# Side-chain changes in a minibinder for a grass agglutinin domain protein

The target is an agglutinin domain-containing protein from Poaceae.

Target sequence: DVSEQKQLPTYLAFKGDNGQFLGAKIVEGYNYLEYSQTDIGDPSVLHKIFANKDGVVRIKSNYFDRFWRRSPNWIWADSSDTTHNNLDTLFKVTTGPDFIALQNLGNNNFCKRLTTEGKTSCLNAGIASITVEARMQCYEPVVS

Starting binder sequence: VSEIEFIYRVLAGISEEEFDEILDRLPEDDDQKEYRRNEVLDFLEDVAETNGGIPTEEQLKEFDFIMSFNDDLEEEVKKAAAAQ

Co-folded model of the target and the binder:
Amino acid sequence: DVSEQKQLPTYLAFKGDNGQFLGAKIVEGYNYLEYSQTDIGDPSVLHKIFANKDGVVRIKSNYFDRFWRRSPNWIWADSSDTTHNNLDTLFKVTTGPDFIALQNLGNNNFCKRLTTEGKTSCLNAGIASITVEARMQCYEPVVS
Amino acid sequence: VSEIEFIYRVLAGISEEEFDEILDRLPEDDDQKEYRRNEVLDFLEDVAETNGGIPTEEQLKEFDFIMSFNDDLEEEVKKAAAAQ
Repeated sequence: DVSEQKQLPTYLAFKGDNGQFLGAKIVEGYNYLEYSQTDIGDPSVLHKIFANKDGVVRIKSNYFDRFWRRSPNWIWADSSDTTHNNLDTLFKVTTGPDFIALQNLGNNNFCKRLTTEGKTSCLNAGIASITVEARMQCYEPVVS
Repeated sequence: VSEIEFIYRVLAGISEEEFDEILDRLPEDDDQKEYRRNEVLDFLEDVAETNGGIPTEEQLKEFDFIMSFNDDLEEEVKKAAAAQ
């Protein structure tokens, strides 16, 4: 058994279980992340990874130039707060055979694609297990 | 004095300009360096405000977590201390 710490690339796009890329989108005045982009070249789908050694990351939406944070279950890309004790901006990466899942350290829930409250396919830290909607595929876009 | 407490003392005792010089030697891009800078300075300010610049054992555990982001940073801090 090879125990290997798989580090995410610095720049990523995430594809959800609906086959679409996770993109930055203003919904009702808030910085949502929505699985609604088909083109990996769309500027809204580029995310930057800020990693540590324990499989924990902060993630910045390059489009919004803001970190992902929990509020209280929707994940919004609106934070510039990386203080050491702000758990809402920290995510633990779980690696599966052909996916990753992200667990928010603020509430220990996995992020999943969710349609509710008039939001369609938006990222939500509201599930305790890695359901199919919580599985993401990572793609490396070209960054210049 | 533990290794992490030693690193804390070095960082708490240098100027921001000296810290910026250490960060400049890291192989990371500017955005990543600014991320590291803000985490460390925020922690130092928190200790200064809550305990007069003397970290508790719990604060040292938090600092160890912060420093786990980048082994290169720990090494550059140790190099800077040795050059003094």

Every structure and outcome here is a computed prediction; nothing was measured.

## Tyr35→Gly, Phe65→Val and Phe69→Tyr

Together, these changes to the starting binder are expected to hurt badly. Binder Tyr35, on helix 3, originally lies against target Phe50, Arg58, Phe67 and Thr82 and hydrogen-bonds to Arg58. On helix 4, Phe65 grazes target Asn52 and Leu90, while Phe69 rests on Ala51 and Asn52. The variant has no reliable modelled placement. Glycine removes a well-connected ring and tends to weaken helices, but no single change can be blamed.

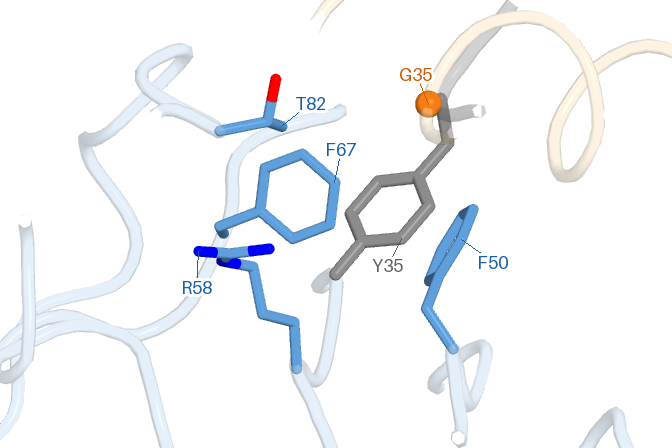
Tyr35→Gly beside target Phe50, Arg58, Phe67 and Thr82, with the old side chain gray, the new one orange and target residues blue. Each close-up shows one of several predicted models, with close polar atoms joined by dashes; a bond that most other predictions lack is treated as absent in the text.

## Asp29→Pro, Tyr35→Trp and Phe69→Tyr

This combination is also expected to hurt greatly, and its position on the target is uncertain. Proline cannot make the salt bridge from binder loop residue Asp29 to target Lys48, and tryptophan may fit poorly in Tyr35's place. Both variants so far share Phe69→Tyr, so neither is a clean test of position 35.

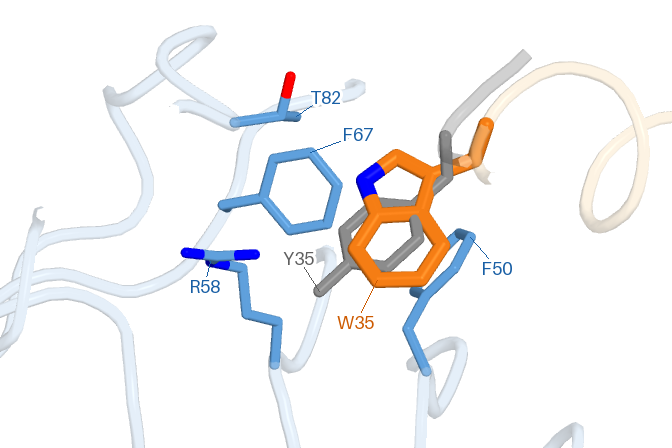
Tyr35→Trp with target Phe50, Arg58, Phe67 and Thr82.

## Asp31→Trp

Tryptophan here is expected to hurt. Binder Asp31, on helix 3, forms salt bridges with target Lys48 and Lys60 and touches Phe50. The variant does not settle convincingly on the target, probably because a bulky neutral ring cannot replace a carboxylate between lysines. The starting sequence remains the working design.

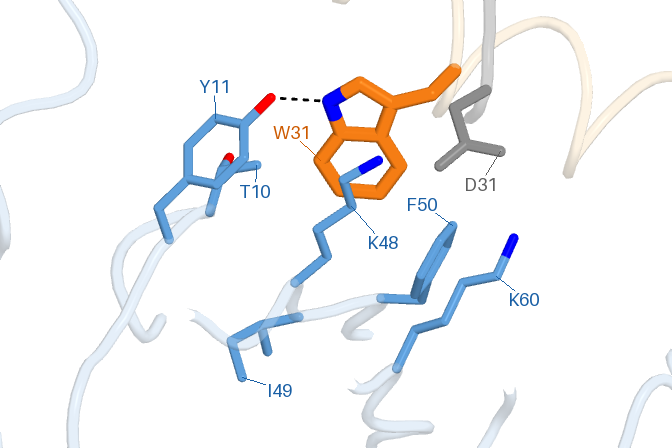
Asp31→Trp near target Lys48, Phe50 and Lys60.

## Glu39→Leu

This change is expected to help. Binder Glu39, on helix 3, forms a salt bridge with target Arg58; leucine gives that up and leans on His84, in a target loop. An exposed ion pair may be worth little once the cost of shedding water is paid, and leucine also suits a helix. Leu39 joins the working design.

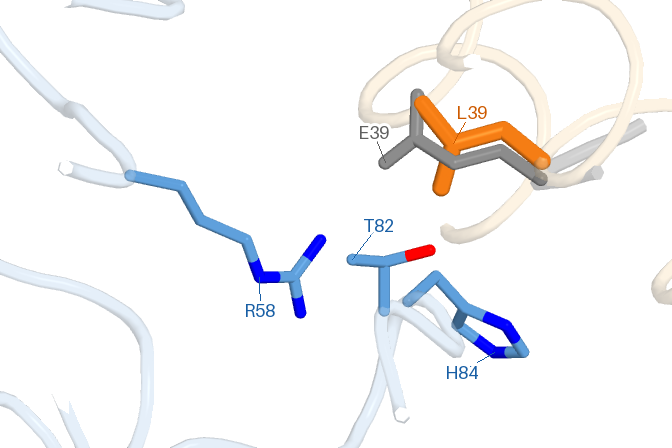
Glu39→Leu with target Arg58, Thr82 and His84.

## Gln32→Tyr, Asp46→Glu and Glu62→Asn

These changes are expected to help a great deal. On binder helix 3, Tyr32 retains glutamine's contact with target Phe50 and its hydrogen bond to the Ile49 backbone, while also reaching Thr10 and Lys48. Asp46 has no stable partner in the working design, but the longer Glu46 hydrogen-bonds to target His84. On helix 4, Asn62 stays against His84 without glutamate's hydrogen bond, and Leu39 loses its contact with that histidine.

Broader packing and longer reach are plausible benefits, though this variant cannot divide the credit. All three changes are carried forward.

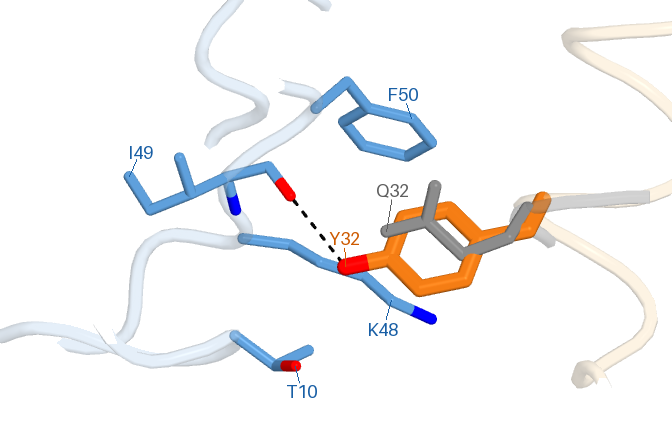
Gln32→Tyr with target Thr10, Lys48, Ile49 and Phe50.

## Thr50→Ala

Alanine at this helix 3 position is expected to hurt. Neither side chain has a lasting contact with the target, so the contacts offer no explanation. The binder keeps Thr50.

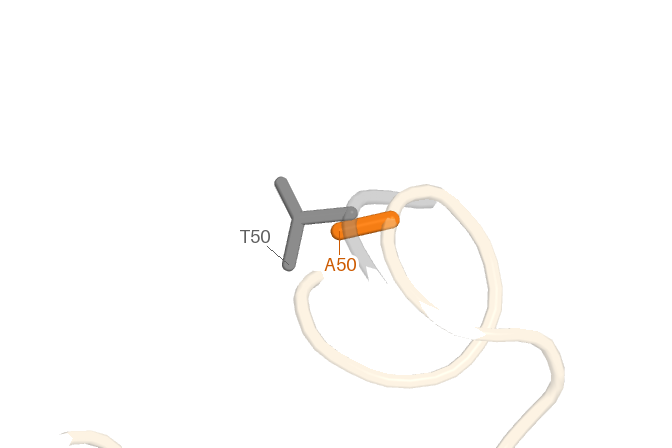
Thr50→Ala, with no target residue close enough to draw.

## Phe69→Tyr

Made alone, this change is expected to hurt severely. In the working design, binder Phe69 lies against target Phe50, Ala51 and Asn52. Tyrosine keeps Ala51 and Asn52 but loses Phe50, and binder Phe65 no longer rests on target Leu90. Asp31 also packs less against target Lys48.

The added hydroxyl may find neither room nor a partner on this strand surface. It could also have contributed to the earlier losses that included Tyr69. Phe69 stays.

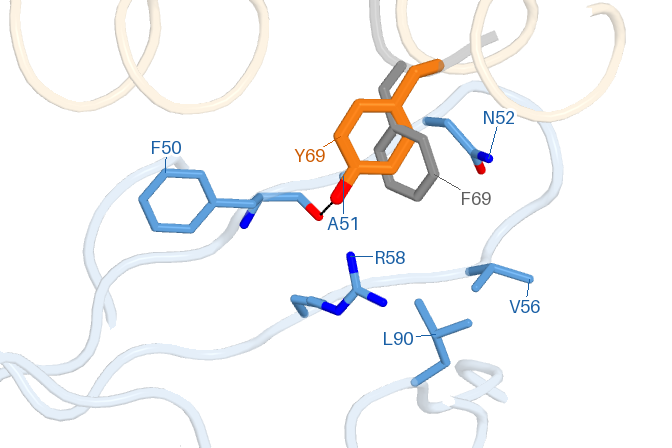
Phe69→Tyr among target Phe50, Ala51, Asn52, Val56, Arg58 and Leu90.

## Ile66→Leu

Though it merely moves a branch in the side chain, this change is expected to hurt considerably. Both isomers, on binder helix 4, touch target His84. Nearby, Phe65 loses target Val56, while Phe69 gains Val56 and Leu90, and Leu39 gains Thr82. Isoleucine's shape may hold the neighbouring rings in a better arrangement, so it is retained.

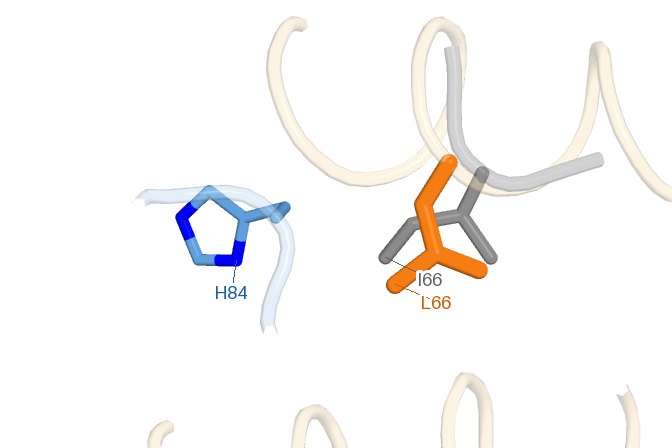
Ile66→Leu beside target His84.

## Asp42→Gln

Glutamine is expected to hurt here. Binder Asp42, on helix 3, sits against target Thr83. Gln42 keeps that contact and adds a hydrogen bond to the Thr83 backbone, but binder Phe65 loses target Val56. The new bond may not repay the disturbed packing, and Asp42 remains.

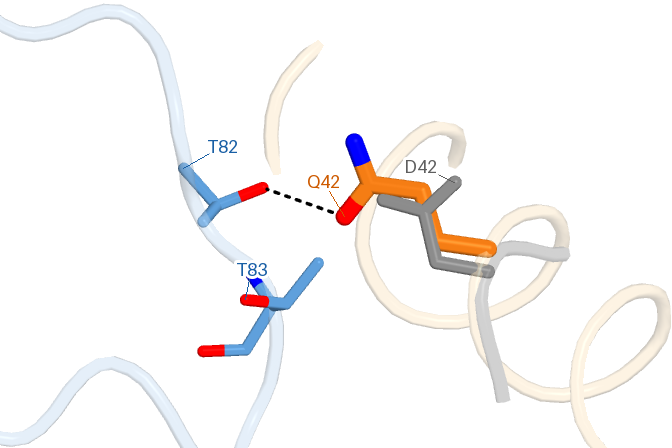
Asp42→Gln with target Thr82 and Thr83.

## Tyr32→Asp

The change is expected to hurt. Binder Asp32 forms a salt bridge with target Lys48, and Asp29 gains a hydrogen bond to target Tyr11. Gone are tyrosine's packing on Thr10, Lys48 and Phe50 and its bond to the Ile49 backbone. Covering this surface seems more valuable than offering Lys48 another acid, and Tyr32 is kept.

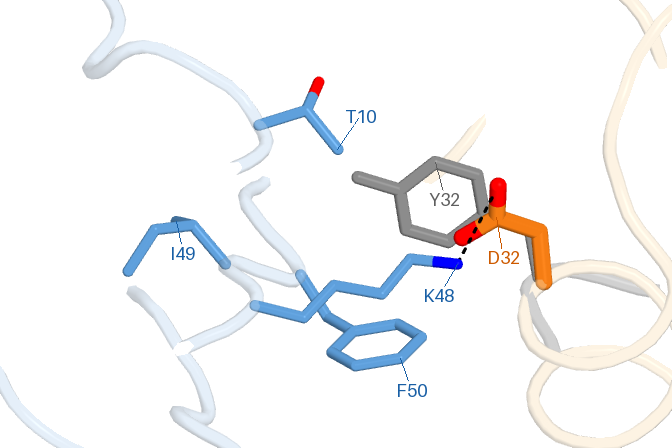
Tyr32→Asp with target Thr10, Lys48, Ile49 and Phe50.

## Asn62→Glu

Restoring the original glutamate is expected to hurt. Both binder residues touch target His84, and glutamate even adds a hydrogen bond to it. With Glu46 already engaging that histidine, a smaller, uncharged neighbour may be preferable. Asn62 stays, and probably supplied part of the earlier combined gain.

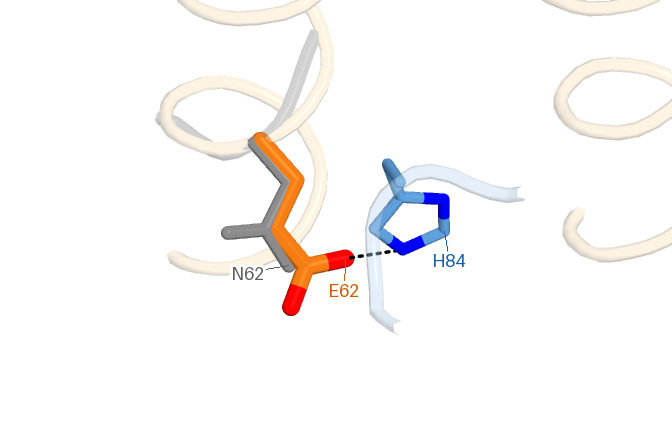
Asn62→Glu beside target His84.

## Tyr32→Gln, Asn62→Ser and Ile66→Met

This set is expected to hurt heavily. Binder Gln32 keeps target Phe50 and the Ile49 backbone bond but surrenders Thr10 and Lys48. Ser62 adds a hydrogen bond to target His84. Met66 reaches beyond His84 to Leu90, which binder Phe65 now loses.

Binder Tyr35 and Asp42 gain hydrogen bonds to target Asn52 and Thr82, respectively, while Ser68 loses its bond to Asn52. Reduced aromatic packing is a possible cause, but the changes cannot be separated. None is adopted.

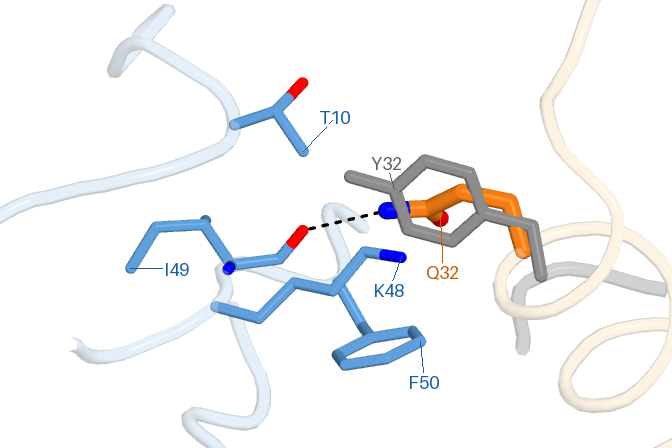
Tyr32→Gln with target Thr10, Lys48, Ile49 and Phe50.

## Leu39→Gln, Asn62→Ser and Phe65→Leu

Taken together, these are expected to hurt a lot. Binder position 39 only skims the target with either residue, and Ser62 again hydrogen-bonds to target His84. The clearest difference is at 65: phenylalanine covers target Val56 and Leu90, whereas leucine just brushes Asn52 and His84.

Binder Phe69 picks up Val56 and Leu90, and Asp71 pairs with target Lys53, apparently without compensating. Losing the ring is a suspect, though not isolated here. The working design stands.

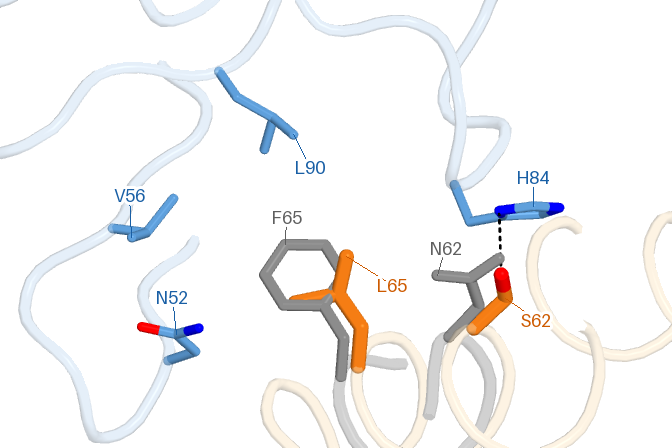
Phe65→Leu and Asn62→Ser with target Asn52, Val56, His84 and Leu90.

## Asp31→Glu, Asp42→Glu and Glu46→Gln

These conservative changes are expected to hurt sharply. Binder Glu31 preserves the salt bridges to target Lys48 and Lys60 and, like aspartate, lies near target Asp65. Glu42 still touches Thr83 but approaches the like charge of target Asp81. Gln46 loses the hydrogen bond to His84.

Binder Tyr32 also loses target Lys48 and switches its backbone partner from Ile49 to Ala51, while Asp71 pairs with Lys53. Repulsion, the lost bond and the rearrangement could each contribute. The set is dropped.

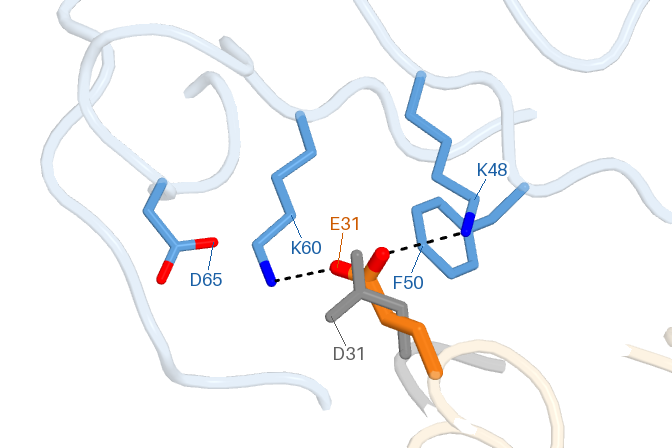
Asp31→Glu with target Lys48, Phe50, Lys60 and Asp65.

## Phe65→Met

Methionine is expected to hurt substantially. Like leucine before it, binder Met65 leaves target Val56 and Leu90 and only grazes Asn52 and His84. Ser68 loses its hydrogen bond to target Asn52, although Leu39 regains His84. This isolated change suggests that the patch needs the breadth of a ring as well as hydrophobicity. Phe65 remains.

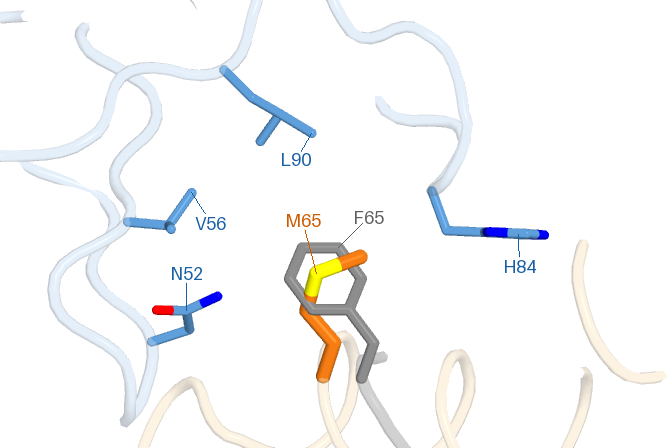
Phe65→Met with target Asn52, Val56, His84 and Leu90.

## Pro27→Ile

This change in a binder loop is expected to help. Neither residue holds a contact with the target, although binder Leu39 now rests on target His84 again. Removing proline's backbone constraint might let helix 3 settle differently, but the contacts do not establish a cause. Ile27 enters the working design.

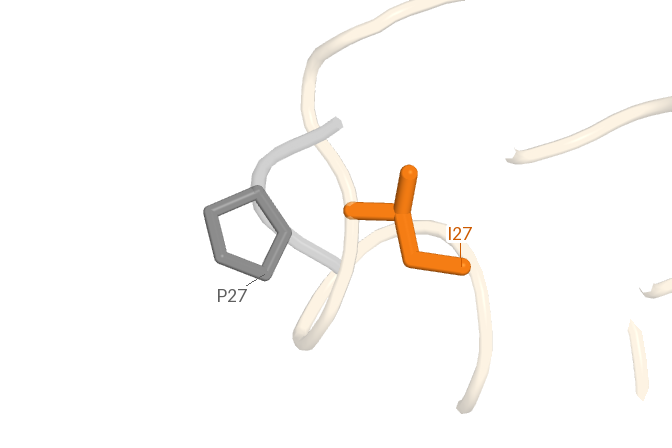
Pro27→Ile, with no target residue near enough to show.

## Asp31→Val

Valine is expected to hurt markedly. It still packs against target Lys48 and Phe50 but cannot form the salt bridges to Lys48 and Lys60. The binder shifts on the target, and Leu39 loses His84. Together with the tryptophan result, this suggests that negative charge here helps position the binder. Asp31 is retained.

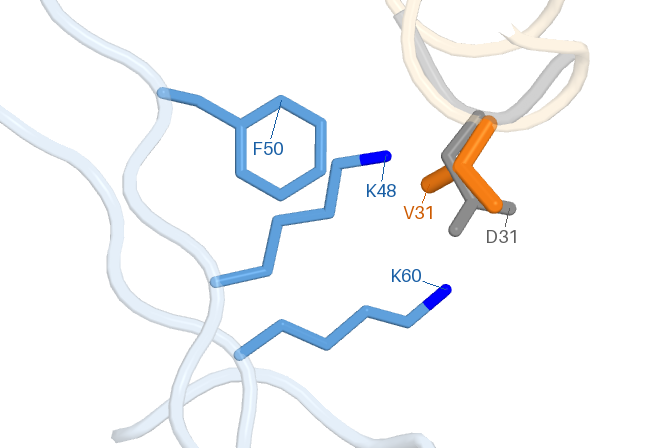
Asp31→Val with target Lys48, Phe50 and Lys60.

## Asn62→Ser

On its own, serine is expected to make little difference. It touches target His84 as asparagine does, and binder Phe43 also comes against that histidine. Either small neutral residue seems acceptable, so the earlier losses involving Ser62 more likely arose from the accompanying changes. The working design keeps Asn62.

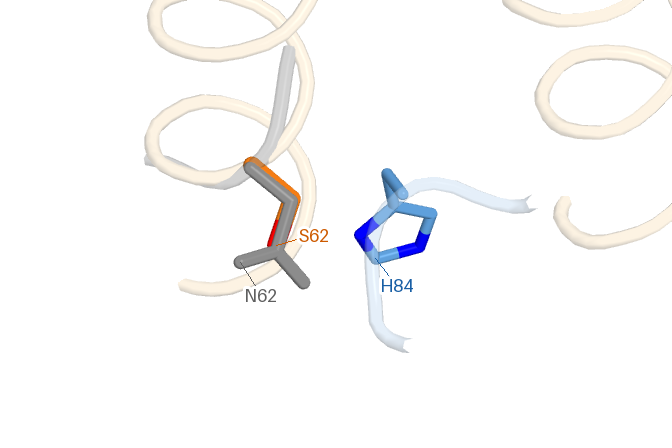
Asn62→Ser beside target His84.

## The resulting design

The best design carries Pro27→Ile, Gln32→Tyr, Glu39→Leu, Asp46→Glu and Glu62→Asn. It is predicted to be far better than the start, with a confidently modelled interface.

Final binder sequence: VSEIEFIYRVLAGISEEEFDEILDRLIEDDDYKEYRRNLVLDFLEEVAETNGGIPTEEQLKNFDFIMSFNDDLEEEVKKAAAAQ

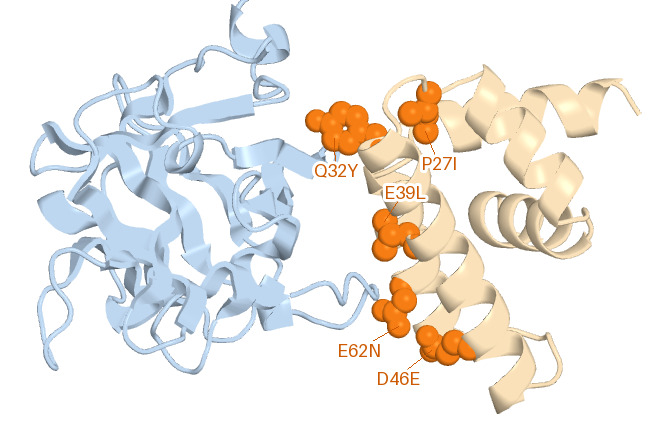
The final complex, with the target pale blue, the binder pale orange and side chains that differ from the start as orange spheres.

## What this target wants from a binder

The predictions favor aromatic coverage of the target's strands, anchored by charge. Binder Asp31 pairs with target Lys48 and Lys60, with Asp29 also meeting Lys48. Tyr32 covers target Thr10, Lys48 and Phe50, while Tyr35 spans Phe50, Arg58, Phe67 and Thr82, though it is never varied alone. On helix 4, phenylalanine is favored at 65, against target Val56 and Leu90, and at 69, against Phe50, Ala51 and Asn52. Ser68 adds hydrogen bonds to target Asn52 and the Lys53 backbone.

Around target His84, the favored arrangement has leucine at binder position 39, isoleucine at 66 and a small neutral residue at 62, with Glu46 supplying a hydrogen bond. Off the interface, Ile27 and Thr50 are preferred for reasons that remain unclear.

The predictions argue against hydrophobic replacements at 31, aspartate at 32, glutamine at 42, glutamate at 62, aliphatic residues at 65, leucine at 66 and a hydroxyl on the ring at 69. They also caution against accepting a new hydrogen bond or salt bridge at the expense of existing aromatic packing.